# Designing a minibinder against a bacterial CMP/dCMP-type deaminase domain-containing protein

Target: MITTQDYTYLERCVELAAIALEEGNEPFGSVLVSEGGDILFEDYNKISSGDPTKHPEFAIAQFASIHLSESERHHATVYTSGEHCPMCASAHGLAGLGRIVYASSSAQLREWRKEWGQKASNLKR

Starting binder: RRYYTREEVAAIIEEEQTRRLREVTDAEFSIEVDPATFRPTVRAPTADIRLIRPVVAHRGNVLVALNIFEVRDKRTGEIRRVPLFFAFRLRQ

All structures and binding effects here are computed rather than measured, and could be wrong.

## Step 1

Evaluate the binder swaps E to M at position 16, A to Y at 57 and L to F at 66: better, worse or equivalent?

Prediction: About equivalent, so the starting binder remains the template, the best design so far. M16 reaches target W112 and W116, Y57 adds target E15, and F66 adds target E11. Lost contacts with target A17 and I19 may offset these additions.

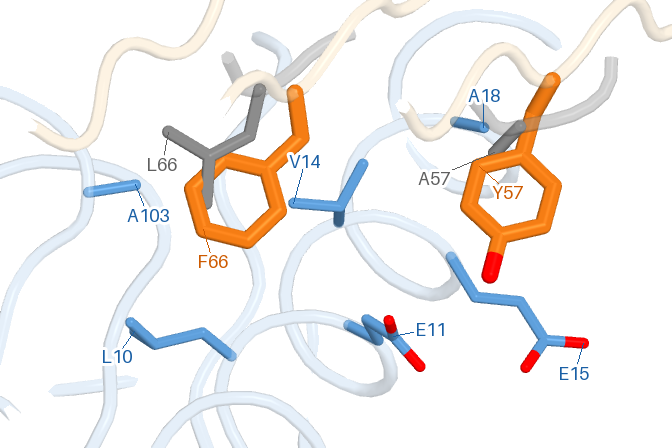
L to F at 66 and A to Y at 57 near target L10, V14 and E15, with old side chains gray, new ones orange and target residues blue. Here and below, any dashes link polar atoms that lie close in one sampled model; the text counts only contacts that most of the models share.

## Step 2

Quick sanity check on R to F at position 53: gain, loss or wash?

Prediction: A large gain, giving a new template. This strand position trades its salt bridge with target E11 for packing against Y7, L10 and E11. The partly hydrophobic helix face may prefer an uncharged neighbour.

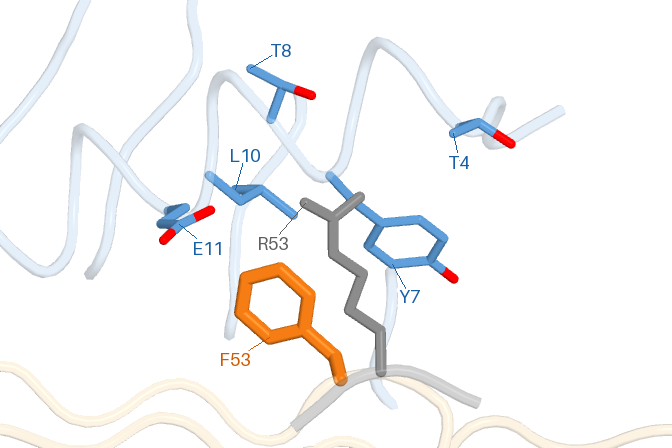
R to F at 53 beside target Y7, L10 and E11.

## Step 3

Does swapping R to M at position 1, R to E at 59 and P to I at 83 enhance affinity?

Prediction: No, it is greatly diminished, with no reliable binding pose. The template's R59 forms a salt bridge with target E22, which a glutamate could repel, though that swap is not isolated.

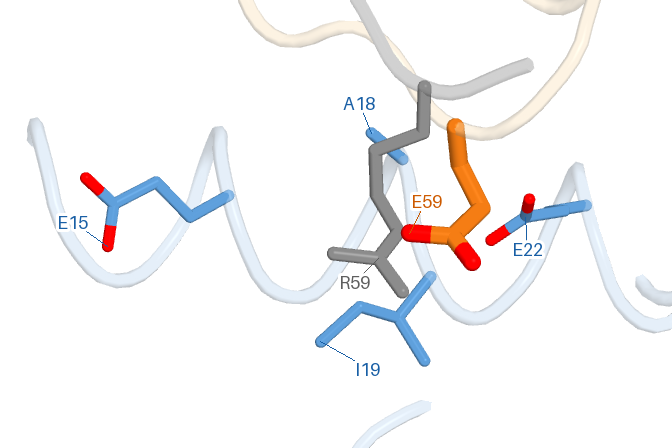
R to E at 59, overlaid on the template's pose near target A18, I19 and E22.

## Step 4

R to E at position 20, I to V at 31, V to S at 55 and P to L at 83: good idea or bad for binding?

Prediction: Good, affinity rises, and this becomes the template. The pose shifts, and binder E16 meets target S106 and A107. L83 packs against target I2 and A103 and makes a backbone hydrogen bond with S104, plausibly because leucine has the amide hydrogen proline lacks. S55 keeps target V14 but loses E11, while positions 20 and 31 stay off the interface. The credit belongs to the set.

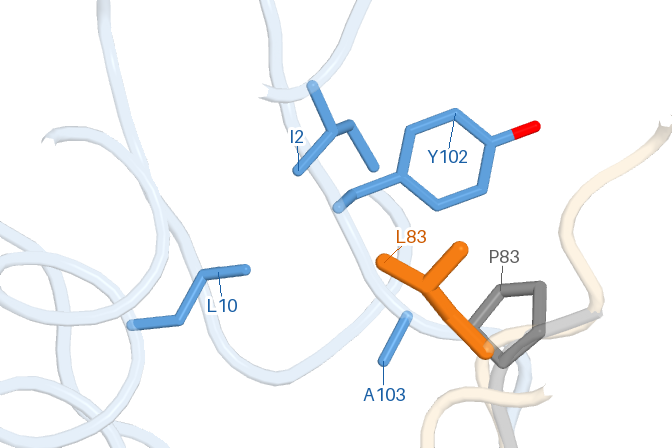
P to L at 83 near target I2 and A103, with the old binder overlaid on the new pose.

## Step 5

Tell me plainly whether R to V at position 59, F to N at 86 and A to V at 87 help or harm binding.

Prediction: They harm it badly, and no convincing complex forms. Valine cannot keep the salt bridge to target E22, and at 87 it may crowd target P27 and L109. N86 also removes a ring from beside target S106.

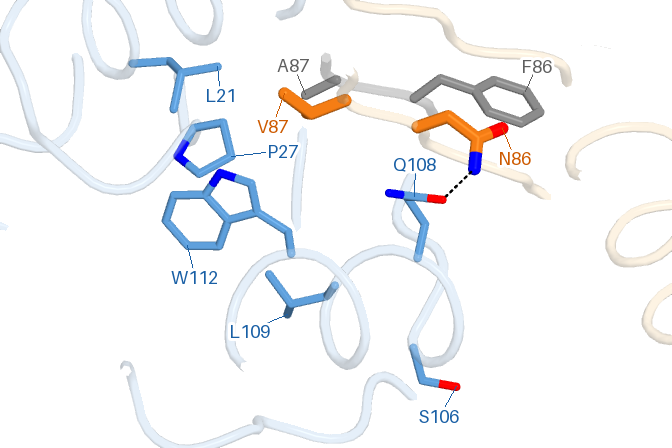
A to V at 87 and F to N at 86 near target P27, S106 and L109.

## Step 6

Evaluate E to M at position 16, F to Y at 53 and A to F at 87: better, worse or equivalent?

Prediction: Far worse. In a shifted pose, M16 and F87 reach target W112, and Y53 leaves target Y7 while hydrogen-bonding to E11. Hydrogen bonds to target A107, Q108 and S104 disappear, perhaps outweighing the new packing.

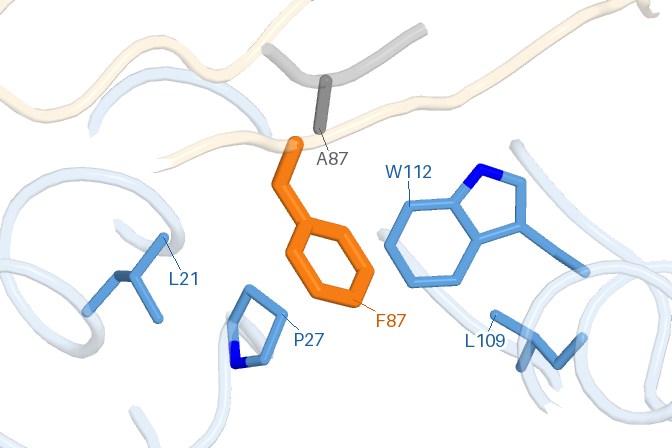
A to F at 87 among target L21, P27 and W112.

## Step 7

Quick check on F to M at position 53, I to K at 68, L to D at 83 and L to A at 84: gain, loss or wash?

Prediction: A large loss, with no dependable pose. Charges replace hydrophobic side chains against target Y7 (position 68) and I2 and A103 (position 83), where burying them is probably costly.

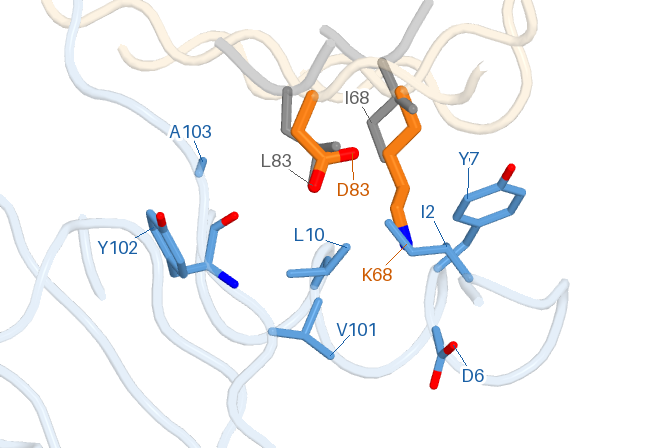
L to D at 83 and I to K at 68, overlaid on the template's pose near target I2, Y7 and A103.

## Step 8

Does swapping R to F at position 59, E to I at 70 and R to K at 81 enhance affinity?

Prediction: No, it falls sharply and the pose is uncertain. Phenylalanine might cover target A18 and I19 but cannot pair with E22. The other swaps, near target Y7 and I2, may contribute.

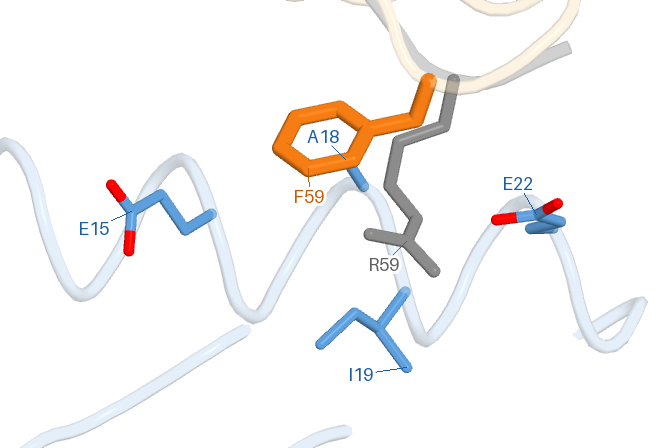
R to F at 59 near target A18, I19 and E22.

## Step 9

E to D at position 16, A to Y at 57, R to A at 81 and F to M at 86: good idea or bad?

Prediction: Bad, binding drops steeply and no clear pose emerges. A81 offers target I2 less surface, Y57 adds bulk over target V14, and M86 alters packing at target S106. The cause is unresolved.

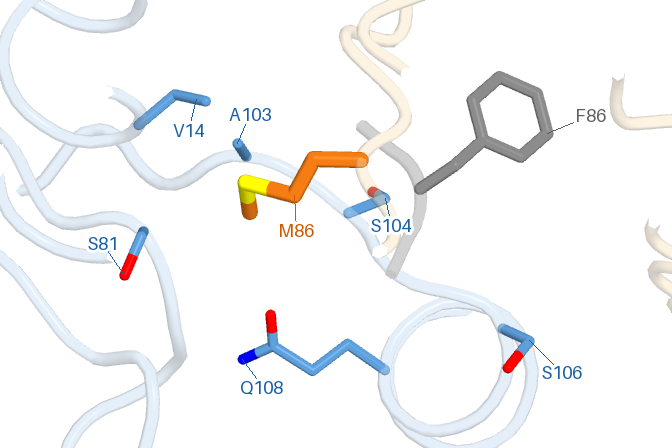
F to M at 86 near target S104, S106 and Q108.

## Step 10

Do E to A at position 16, R to G at 81, L to Y at 84 and F to L at 85 help or harm?

Prediction: They harm binding severely, leaving no trustworthy pose. Alanine cannot make E16's hydrogen bonds to target A107 and Q108. Leucine may underfill F85's site among target A17, F28, S81 and L109, and glycine may loosen the strand.

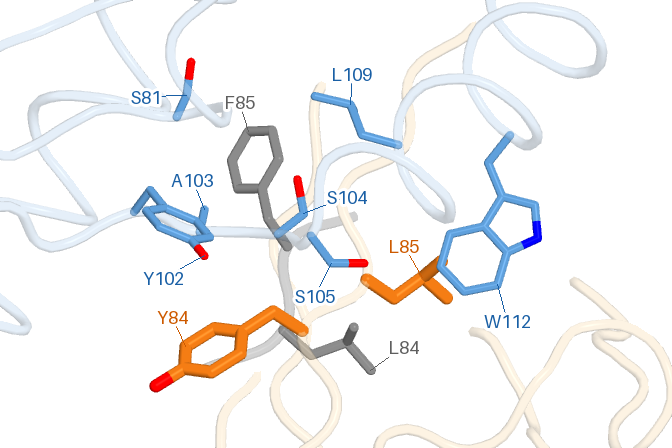
F to L at 85 and L to Y at 84 near target S81, S104 and L109.

## Step 11

Evaluate E to L at position 16, I to L at 52 and E to V at 70: better, worse or equivalent?

Prediction: Far worse. L52 keeps target Y7, and V70 makes no lasting contact. L16 trades hydrogen bonds for target W112 and W116, and the shifted pose loses binder L83's bond to target S104. As in step 6, hydrophobic packing here seems a poor exchange.

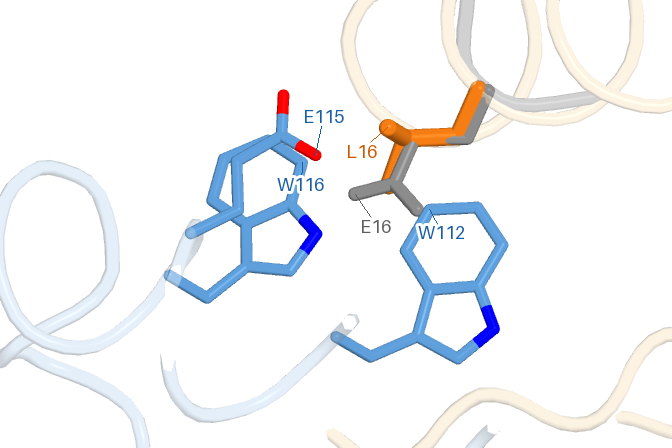
E to L at 16 near target W112 and W116, with the old binder overlaid on the new pose.

## Step 12

Quick check on R to Q at position 1, E to D at 16 and R to D at 81: gain, loss or wash?

Prediction: A gain, and the template takes all three. D16 keeps a hydrogen bond to target Q108's backbone. D81 packs against target M1 and I2 and hydrogen-bonds to I2's backbone, while Q1 has no stable contact. Carboxylates suit exposed backbone amides, but no swap is isolated.

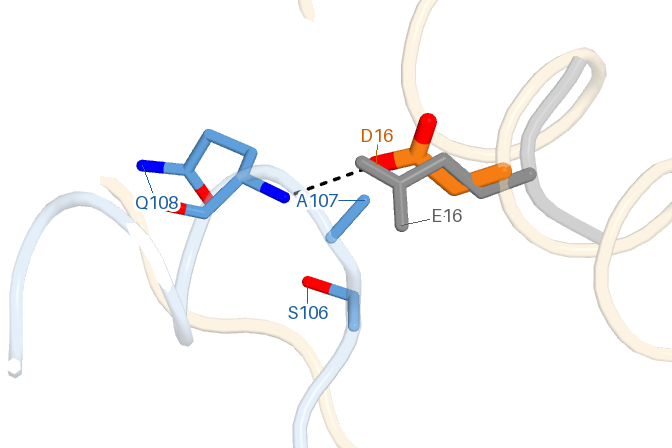
E to D at 16 beside target A107 and Q108.

## Step 13

Does swapping F to S at position 85 enhance affinity?

Prediction: No, it is diminished. Serine keeps the backbone pairing with target S104 and S106 and adds hydrogen bonds, but loses the ring's packing against target A17, S81 and L109. Filling this site appears to matter more.

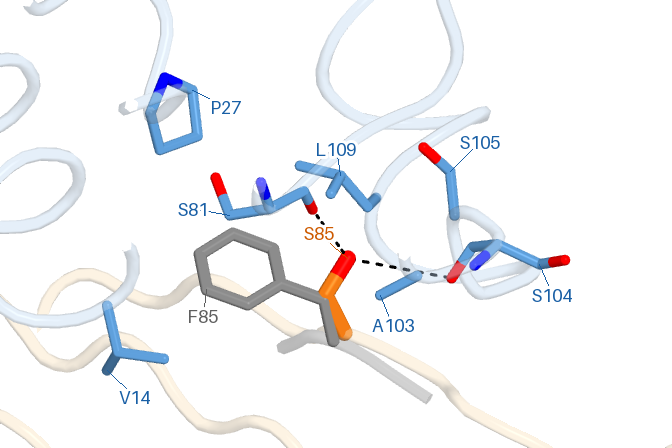
F to S at 85 near target S81, S104 and L109.

## Step 14

F to Q at position 53: good idea or bad?

Prediction: Neither, really. Binding holds roughly steady and the template stays. Glutamine still packs against target Y7 and hydrogen-bonds to its backbone, so a ring seems dispensable.

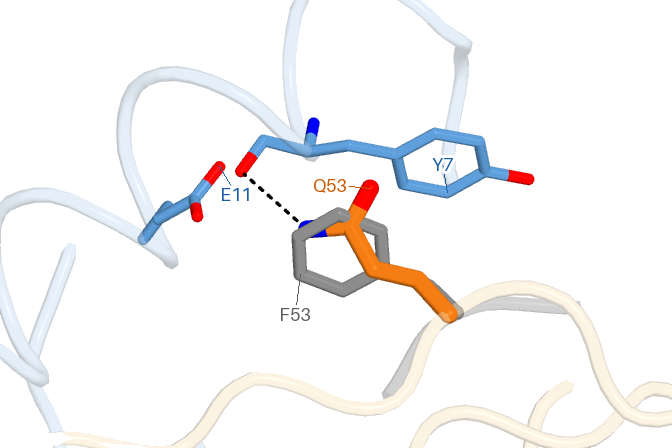
F to Q at 53 beside target Y7 and E11.

## Step 15

Do D to K at position 16, S to N at 55 and L to E at 84 help or harm?

Prediction: They harm binding greatly, and no credible pose remains. Lysine cannot accept D16's hydrogen bond from target Q108, and E84 puts charge where leucine packs against target S104 and S106. Position 55 only grazes the target beforehand.

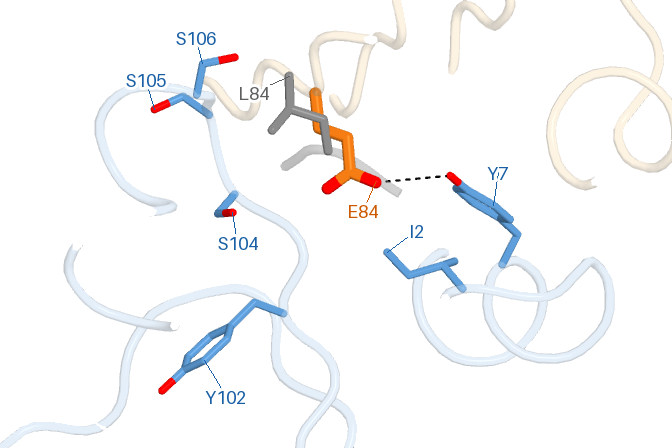
L to E at 84 near target S104 and S106.

## Step 16

Evaluate I to E at position 52, V to W at 64, L to I at 83 and L to I at 84: better, worse or equivalent?

Prediction: Far worse, with the pose undetermined. Tryptophan probably overfills valine's space against target V14, A17 and A18, and E52 brings charge to target Y7. The isoleucines could also disturb packing around target S104.

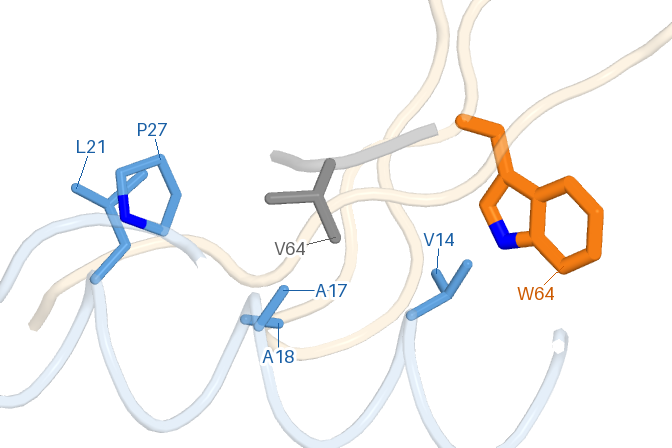
V to W at 64, overlaid on the template's pose near target V14, A17 and A18.

## Step 17

Quick check on F to I at position 53: gain, loss or wash?

Prediction: A wash, so F53 stays. Isoleucine also packs against target Y7. With Q, I and F comparable, step 2's gain may owe more to removing arginine than to adding a ring.

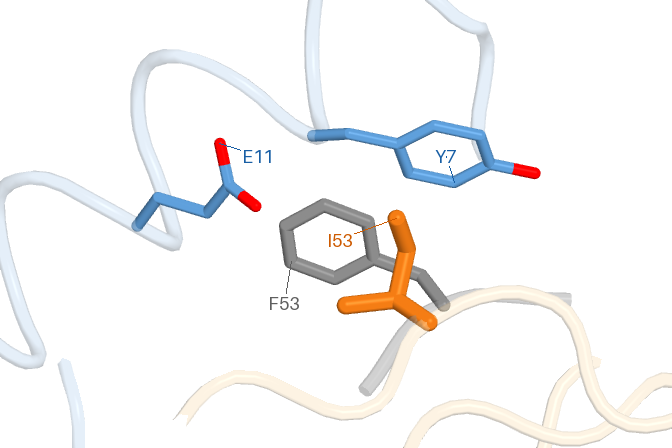
F to I at 53 beside target Y7 and E11.

## What does this target want from a binder?

The best design comes from step 12, carries the swaps from steps 2 and 4, and is predicted to bind far better than the start.

Final binder: QRYYTREEVAAIIEEDQTRELREVTDAEFSVEVDPATFRPTVRAPTADIRLIFPSVAHRGNVLVALNIFEVRDKRTGEIRDVLLFFAFRLRQ

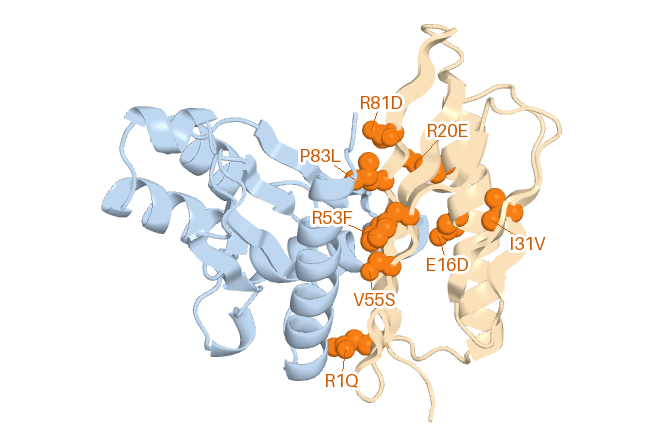
The final complex, with the target pale blue, the binder pale orange and changed side chains as orange spheres.

The predictions favor a mostly hydrophobic sheet against the target's first helix: binder I52 and I68 on Y7, small A57 and V64 around V14, V62 on L21, and L66 on L10. Binder position 53 accepts F, Q or I, and R59 pairs with target E22.

They also favor backbone pairing from binder L83 and F85 to target S104 and S106, with a large hydrophobic side chain at 85, a small one at 87, and acidic residues at 16 and 81 bonding to target backbone.

They argue against arginine at 53 and serine at 85. Less certainly, since these swaps come in groups, they discourage replacing R59, adding bulk at 64 or 87, placing charge at 52, 68, 83 or 84, and losing the acid at 16 once it bonds to the target.